# Mutating a minibinder against spermine/spermidine acetyltransferase

The target was a bacterial spermine/spermidine acetyltransferase.

Target sequence: MNIHFEAITPKNRQSVENLCLFPEQVNFIESTIDCLKEADEVPQWKPVAIYDECNLIGFAMYGYFDELSNCGELWLDRFLIDKKYQKKGYGKIAISALIQKITKEYHCKKIHLSVYDINKTAIHIYKEIGFYFNGKFDTKGEKIMVYDVF

Starting binder sequence: DPDRATFSYRIEPNPDDPGLVDVTLEARRGGLSARRTKPYDADALALVNALLADYESLPFDTAASMARQLAKIDRQLRRFVKNGGAEDERLN

Backbone model:
């Protein structure tokens, strides 16, 4: 495996929008089309394509958000692996590689995500990587998990 | 608490298309505010109200940027309307 990330360009946008999920996931995972539309409007969002060598395997979106009263926050908003590459060990490796990329790019101390409590599989994976619940809530009761960068 | 935001919304007729409504989302935290307006199909009005009422009842304690939170709410609303009111199981 040789995982790397590329920006979304006119050359790869259609392929990224066409990433496939299992039918049971389609109603549960926000589409890459919707994510890319949001990134077109919100410059803080950084959508990236995930490759193994020359193969497009997935998509991620993260962003750095700040306000006057706080230090900025780095958010991992979306992460998905195309169904052809699921259950092959790509997910954990790609998330770990993404965290390294983010920490070099932003010099951030923390990476945040939110997750519904019923999503046991995602919580387990994020805990294995090193995320922990900080006791705070995001929109609509989602729980916030944090990864500390050292 | 400076970490807590409150949410409100309003729905107005779209001035250019009678088949659309403009949905304005607003978040406030202390003296700061953020606002986002997007058009929706007027036929979706009941679904829009159903989802957005949930957000008005629950203040957020997570906003470093209210713009992030409003963008997230709008994406959740678009998906809720697209699915005819079925809620997602979230897989981040």

All structures and changes in binding described here were computed, not measured.

## Variant 1

Leu32→Asp/Arg68→Tyr/Gln76→His/Glu89→Leu was made in the starting binder. Arg68, in helix 2, had lain against the target's Trp45, Phe65 and Trp75 and paired with its Asp138; the other replaced residues made little contact.

This variant was predicted to bind more tightly and became the running best. Tyr68 gave up the salt bridge but kept the aromatic neighbours, which plausibly suited its ring. The other new residues contacted little and the pose shifted, so no single mutation could be credited.

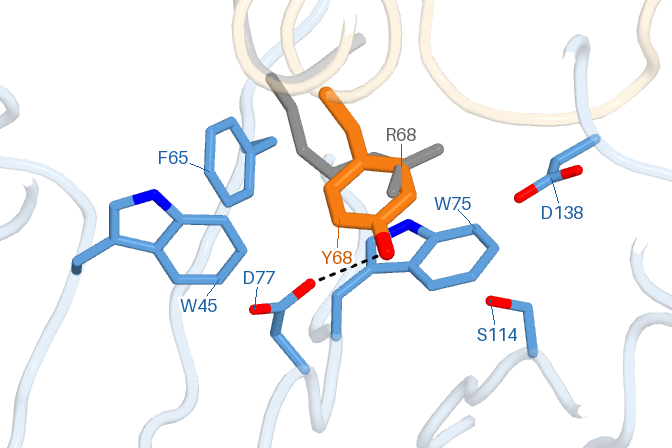
Arg68→Tyr among the target's Trp45, Phe65 and Trp75, with the old side chain gray, the new one orange and target residues blue. Throughout, dashed lines are the polar contacts of just the one model drawn; the text follows the consensus of the predictions, so the two can differ.

## Variant 2

Arg75→Tyr replaced a helix 2 residue that formed salt bridges with the target's Glu38 and Asp77.

The modelled interaction got much weaker, with no reliable pose, and Arg75 was kept. A bulky, neutral ring probably could not satisfy these carboxylates.

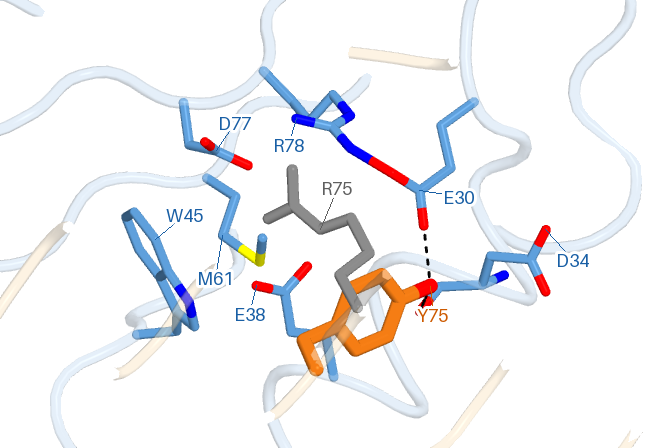
Arg75→Tyr near the target's Glu30, Glu38 and Asp77.

## Variant 3

Ser65→Pro altered the loop just before helix 2, where serine hydrogen-bonded to the target's Glu67 and, through its own backbone, to Glu73.

The mutation was predicted to boost binding and joined the running best. Pro65 nestled against the target's Phe65, Glu67, Glu73 and Trp75. Nonpolar contact, and perhaps a stiffer loop, apparently outweighed the lost hydrogen bonds.

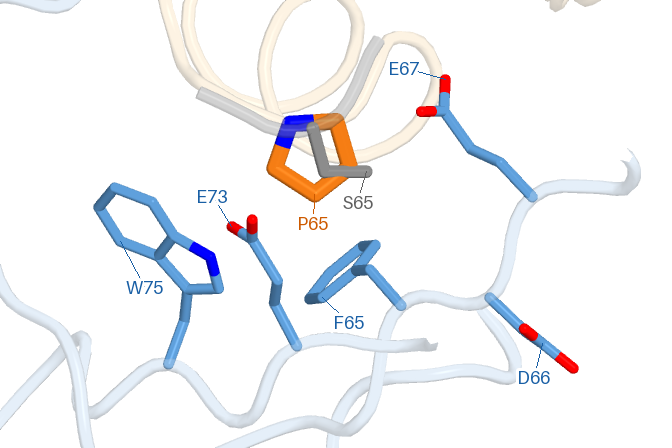
Ser65→Pro beside the target's Phe65, Glu67, Glu73 and Trp75.

## Variant 4

Arg36→Met/Ala71→Val changed strand 3 and helix 2. Arg36 had paired with the target's Glu41, while Ala71 only grazed its Glu38 and Trp45.

Predicted binding became tighter, and both mutations were carried forward. Met36 made no lasting contact, but Val71 reached the target's Val42 and Trp45, possibly filling nonpolar space that alanine had left empty. The binder's Tyr68 also gained a hydrogen bond to the target's Asp77, as did its Thr62 and Gln69 to Asp138.

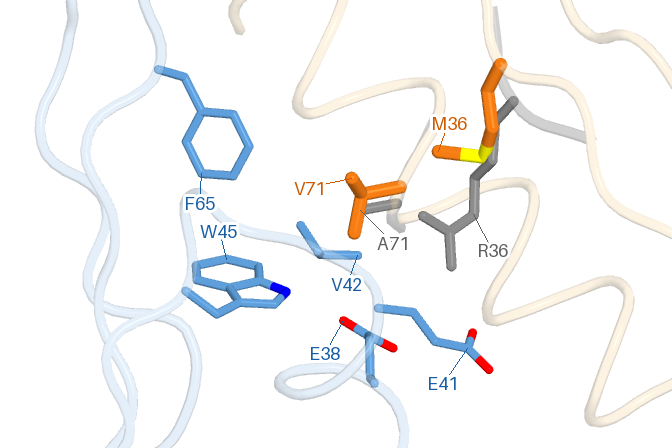
Arg36→Met/Ala71→Val with the target's Glu41, Val42 and Trp45.

## Variant 5

Tyr68→His/Arg75→Asp/Arg78→Asn/Leu91→Ile touched helix 2 and the tail. Tyr68 occupied the target's aromatic patch, Arg75 paired with its Glu30, Glu38 and Asp77, Arg78 paired with Glu38, and Leu91 rested on Phe28 and Tyr116.

The variant was predicted to bind far more weakly, could not be placed with confidence, and was dropped. Removing positive charge and adding a carboxylate opposite an acidic surface was a likely cause, although no mutation was isolated.

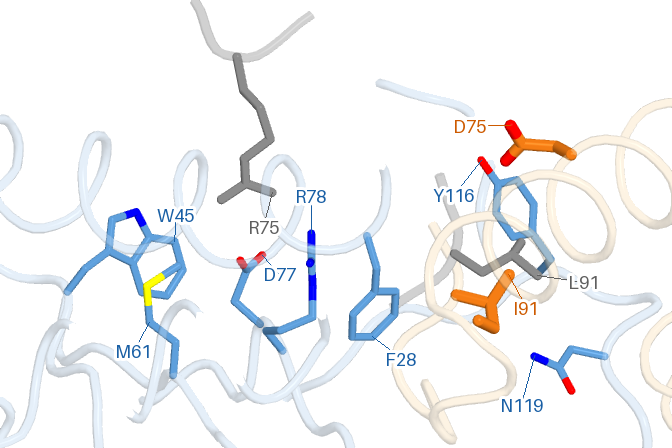
Arg75→Asp and Leu91→Ile with the target's Phe28, Asp77, Arg78 and Tyr116.

## Variant 6

Next came Asp32→Glu/Lys72→Ile/Lys82→Leu/Leu89→Met. Asp32, in strand 3, hydrogen-bonded to the target's Leu68 and Ser69. In helix 2, Lys72 paired with the target's Asp138 and Glu142, and Lys82 with Asp34. Leu89, in the tail, contacted the target's Tyr116.

These mutations were predicted to diminish binding greatly, leaving the pose uncertain, and none was kept. Exchanging lysines for hydrocarbon side chains may have left target carboxylates without partners.

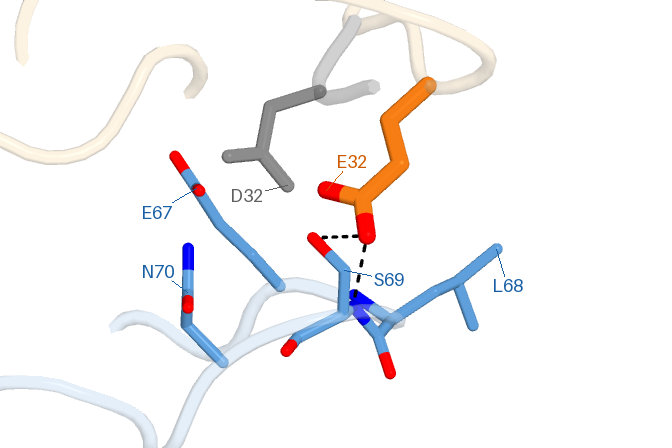
Asp32→Glu beside the target's Glu67, Leu68 and Ser69.

## Variant 7

Met66→Leu/Glu87→Asp made conservative changes in helix 2 and the tail. Neither original residue touched the target consistently.

The modelled interaction got far weaker and no dependable pose emerged, so the running best stood. The contacts did not explain this result.

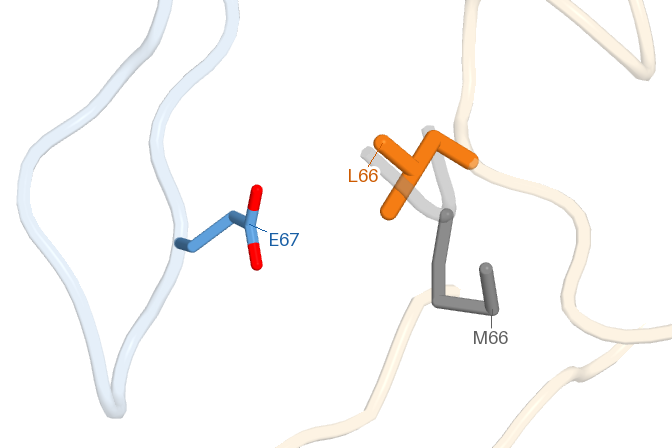
Met66→Leu near the target's Glu67, with the variant overlaid on the earlier pose.

## Variant 8

Gly31→Val/Thr62→Met/Tyr68→Met/Gln69→His altered two loops and helix 2. Gly31 brushed the target's Leu68, Thr62 and Gln69 hydrogen-bonded to its Asp138, and Tyr68 linked its aromatic patch with Asp77.

Much weaker binding was predicted, without a trustworthy pose, and the variant was discarded. Methionine could not reproduce the hydroxyl hydrogen bonds of Thr62 or Tyr68, though restricting the glycine loop might also have mattered.

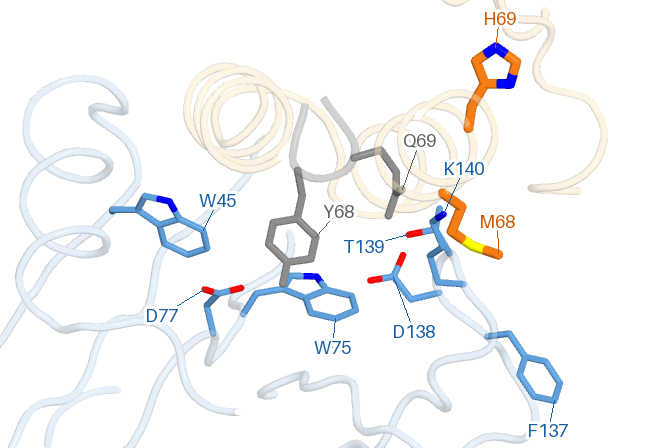
Tyr68→Met/Gln69→His near the target's Trp45, Trp75, Asp77 and Asp138, overlaid on the earlier pose.

## Variant 9

In Asp32→Glu/Tyr55→Asn/Asp61→Ser/Lys72→Gln, Asp32 had bonded to the target's Leu68 and Ser69, and Tyr55, in helix 1, had leaned on its Lys140. Loop residue Asp61 made only glancing contact, whereas Lys72 paired with the target's Asp138 and Glu142.

The combination was predicted to diminish binding sharply; its pose was unresolved and it was set aside. Losing the lysine's charge or the tyrosine's ring could have been responsible, as could Glu32, shared with variant 6.

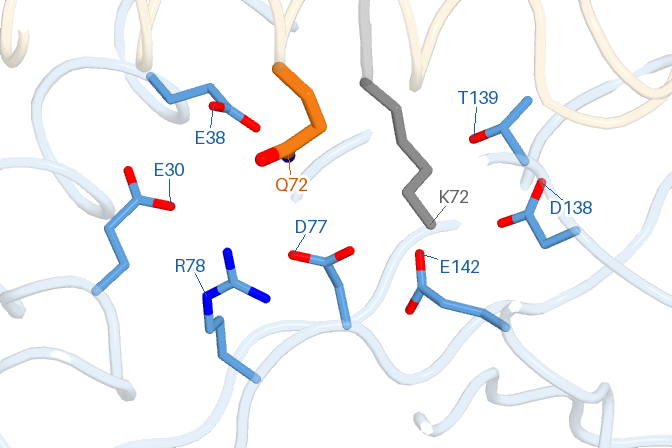
Lys72→Gln near the target's Asp138 and Glu142, overlaid on the earlier pose.

## Variant 10

Tyr55→Val alone replaced the helix 1 ring that lay against the target's Lys140.

This variant was predicted to bind far more weakly and had no convincing pose, so tyrosine stayed. Short, branched valine probably lacked the reach of an aromatic ring, and may also have suited the helix less well.

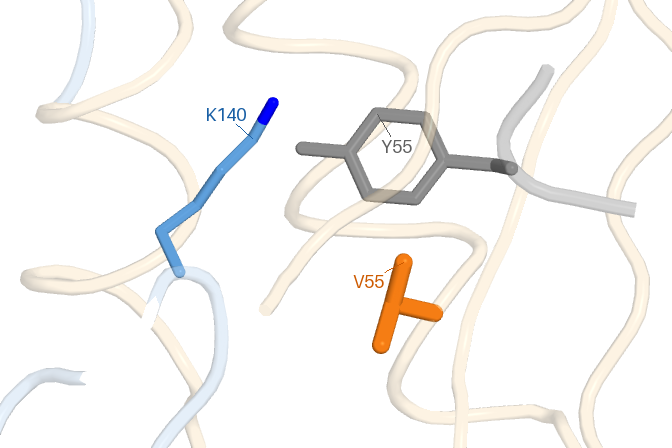
Tyr55→Val beside the target's Lys140, overlaid on the earlier pose.

## Variant 11

Arg29→Pro/Ala63→Leu changed strand 2 and a loop. Arg29 paired with the target's Glu67; Ala63 touched its Lys136 and shared a backbone hydrogen bond with Phe137.

The modelled interaction weakened greatly, its geometry was uncertain, and neither mutation was retained. Proline removed a charge and may have disrupted the strand, while leucine may have crowded the close backbone contact.

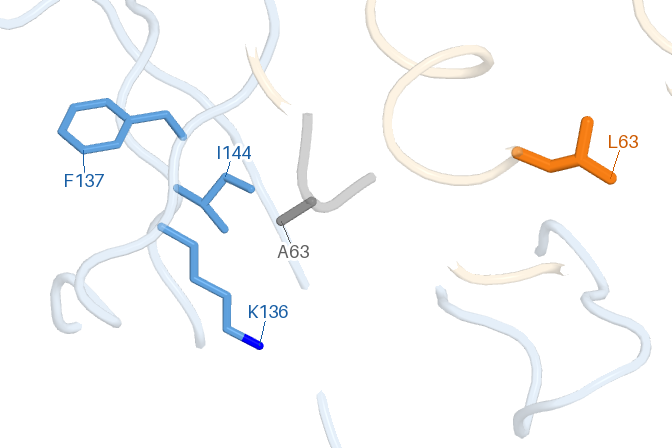
Ala63→Leu near the target's Lys136, Phe137 and Ile144, overlaid on the earlier pose.

## Variant 12

Met36→Arg restored the original strand 3 residue in place of a methionine with no persistent target contact.

Predicted binding was about the same, and Met36 remained. Arginine regained its salt bridge with the target's Glu41, which apparently added little. This suggested that Val71 had supplied the gain in variant 4.

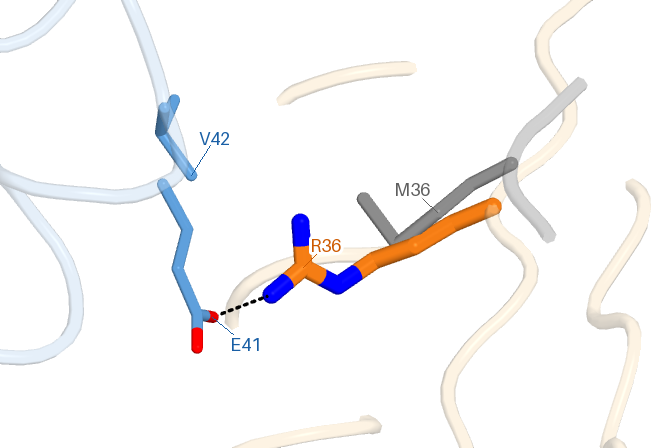
Met36→Arg beside the target's Glu41 and Val42.

## Variant 13

Lys38→Gln/Tyr68→Arg replaced a strand 3 lysine paired with the target's Glu41, along with the tyrosine contacting its aromatic patch and Asp77.

The pair was predicted to diminish binding greatly, gave no credible pose, and was dropped. Arg68 had been accommodated in the starting binder, so either it fitted the altered interface less well or the loss of Lys38 mattered.

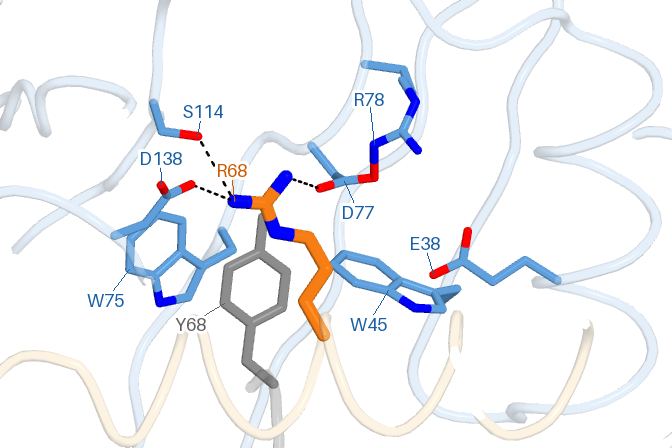
Tyr68→Arg among the target's Trp45, Trp75, Asp77 and Asp138, overlaid for no other position.

## Variant 14

Asp32→Ser/Asp61→Tyr/Leu91→Trp/Asn92→His spanned strand 3, a loop and the tail. Asp32 bonded to the target's Leu68 and Ser69 but sat near its like-charged Glu67. Leu91 contacted the target's Phe28 and Tyr116, while Asp61 and Asn92 scarcely reached the surface.

The modelled interaction was essentially unchanged, and the running best stood. Ser32 hydrogen-bonded to the target's Glu67, Trp91 found no stable partner, and Tyr61 and His92 made only light contact. The tail's end seemed dispensable, unless gains elsewhere masked a loss.

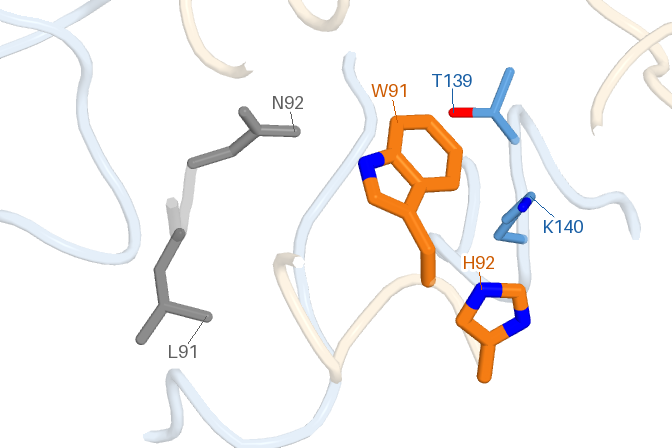
Leu91→Trp/Asn92→His with the target's Thr139 and Lys140, the old binder overlaid on the new pose.

## Variant 15

Tyr55→Trp/Phe60→Arg/Ala63→Gly/Asn92→Ser altered helix 1, the following loop and the tail. Tyr55 contacted the target's Lys140, and Ala63 its Lys136 and Phe137; Phe60 and Asn92 only skimmed the target.

The variant was predicted to bind about as tightly and was not adopted. Trp55 hydrogen-bonded to the target's Thr139, Gly63 preserved the backbone bond to Phe137, and Arg60 and Ser92 made no regular contact. Keeping a large ring at 55 and a small residue at 63 probably helped preserve the fit.

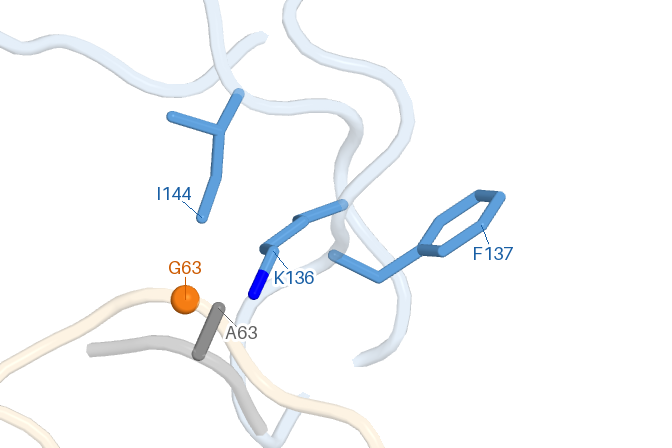
Ala63→Gly near the target's Lys136, Phe137 and Ile144.

## Variant 16

His76→Phe replaced a helix 2 residue that lightly touched the target's Lys140.

Predicted binding hardly changed, so histidine was retained. Phe76 made fuller contact with that lysine, but covering more of a flexible side chain apparently offered little.

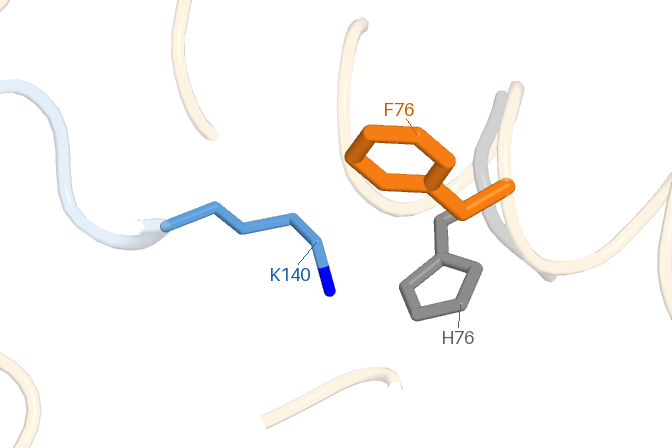
His76→Phe beside the target's Lys140.

## What the target favors

The best design overall was variant 4, carrying Leu32→Asp/Arg36→Met/Ser65→Pro/Arg68→Tyr/Ala71→Val/Gln76→His/Glu89→Leu. It was predicted to bind far more tightly than the starting binder, with a confidently modelled interface.

Final binder sequence: DPDRATFSYRIEPNPDDPGLVDVTLEARRGGDSARMTKPYDADALALVNALLADYESLPFDTAAPMAYQLVKIDRHLRRFVKNGGAEDLRLN

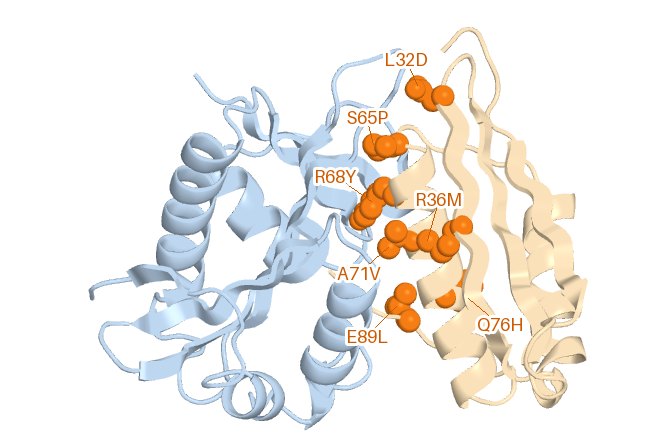
The whole final complex, with the target pale blue, the binder pale orange and side chains differing from the start as orange spheres.

The predictions favored a nonpolar centre surrounded by positive charge. The binder's Pro65, Tyr68 and Val71 covered the target's Val42, Trp45, Phe65 and Trp75, with the tyrosine also bonding to Asp77. The binder's Arg75 faced the target's Glu30, Glu38 and Asp77, and its Lys72 faced Asp138 and Glu142, although only Arg75 was tested alone. Arg29, Lys38, Arg78, Arg79 and Lys82 of the binder met further target carboxylates.

Along the target's stretch from Lys136 to Lys140, the models favored a large aromatic residue at binder position 55, a small one at 63, and hydrogen-bond donors at 62 and 69. Binder positions 36 and 76 tolerated change, as apparently did 60, 61, 91 and 92. The predictions argued against neutralizing or reversing the charges on helix 2, shrinking Tyr55, replacing Tyr68, or assuming that a residue without target contacts was safe to mutate.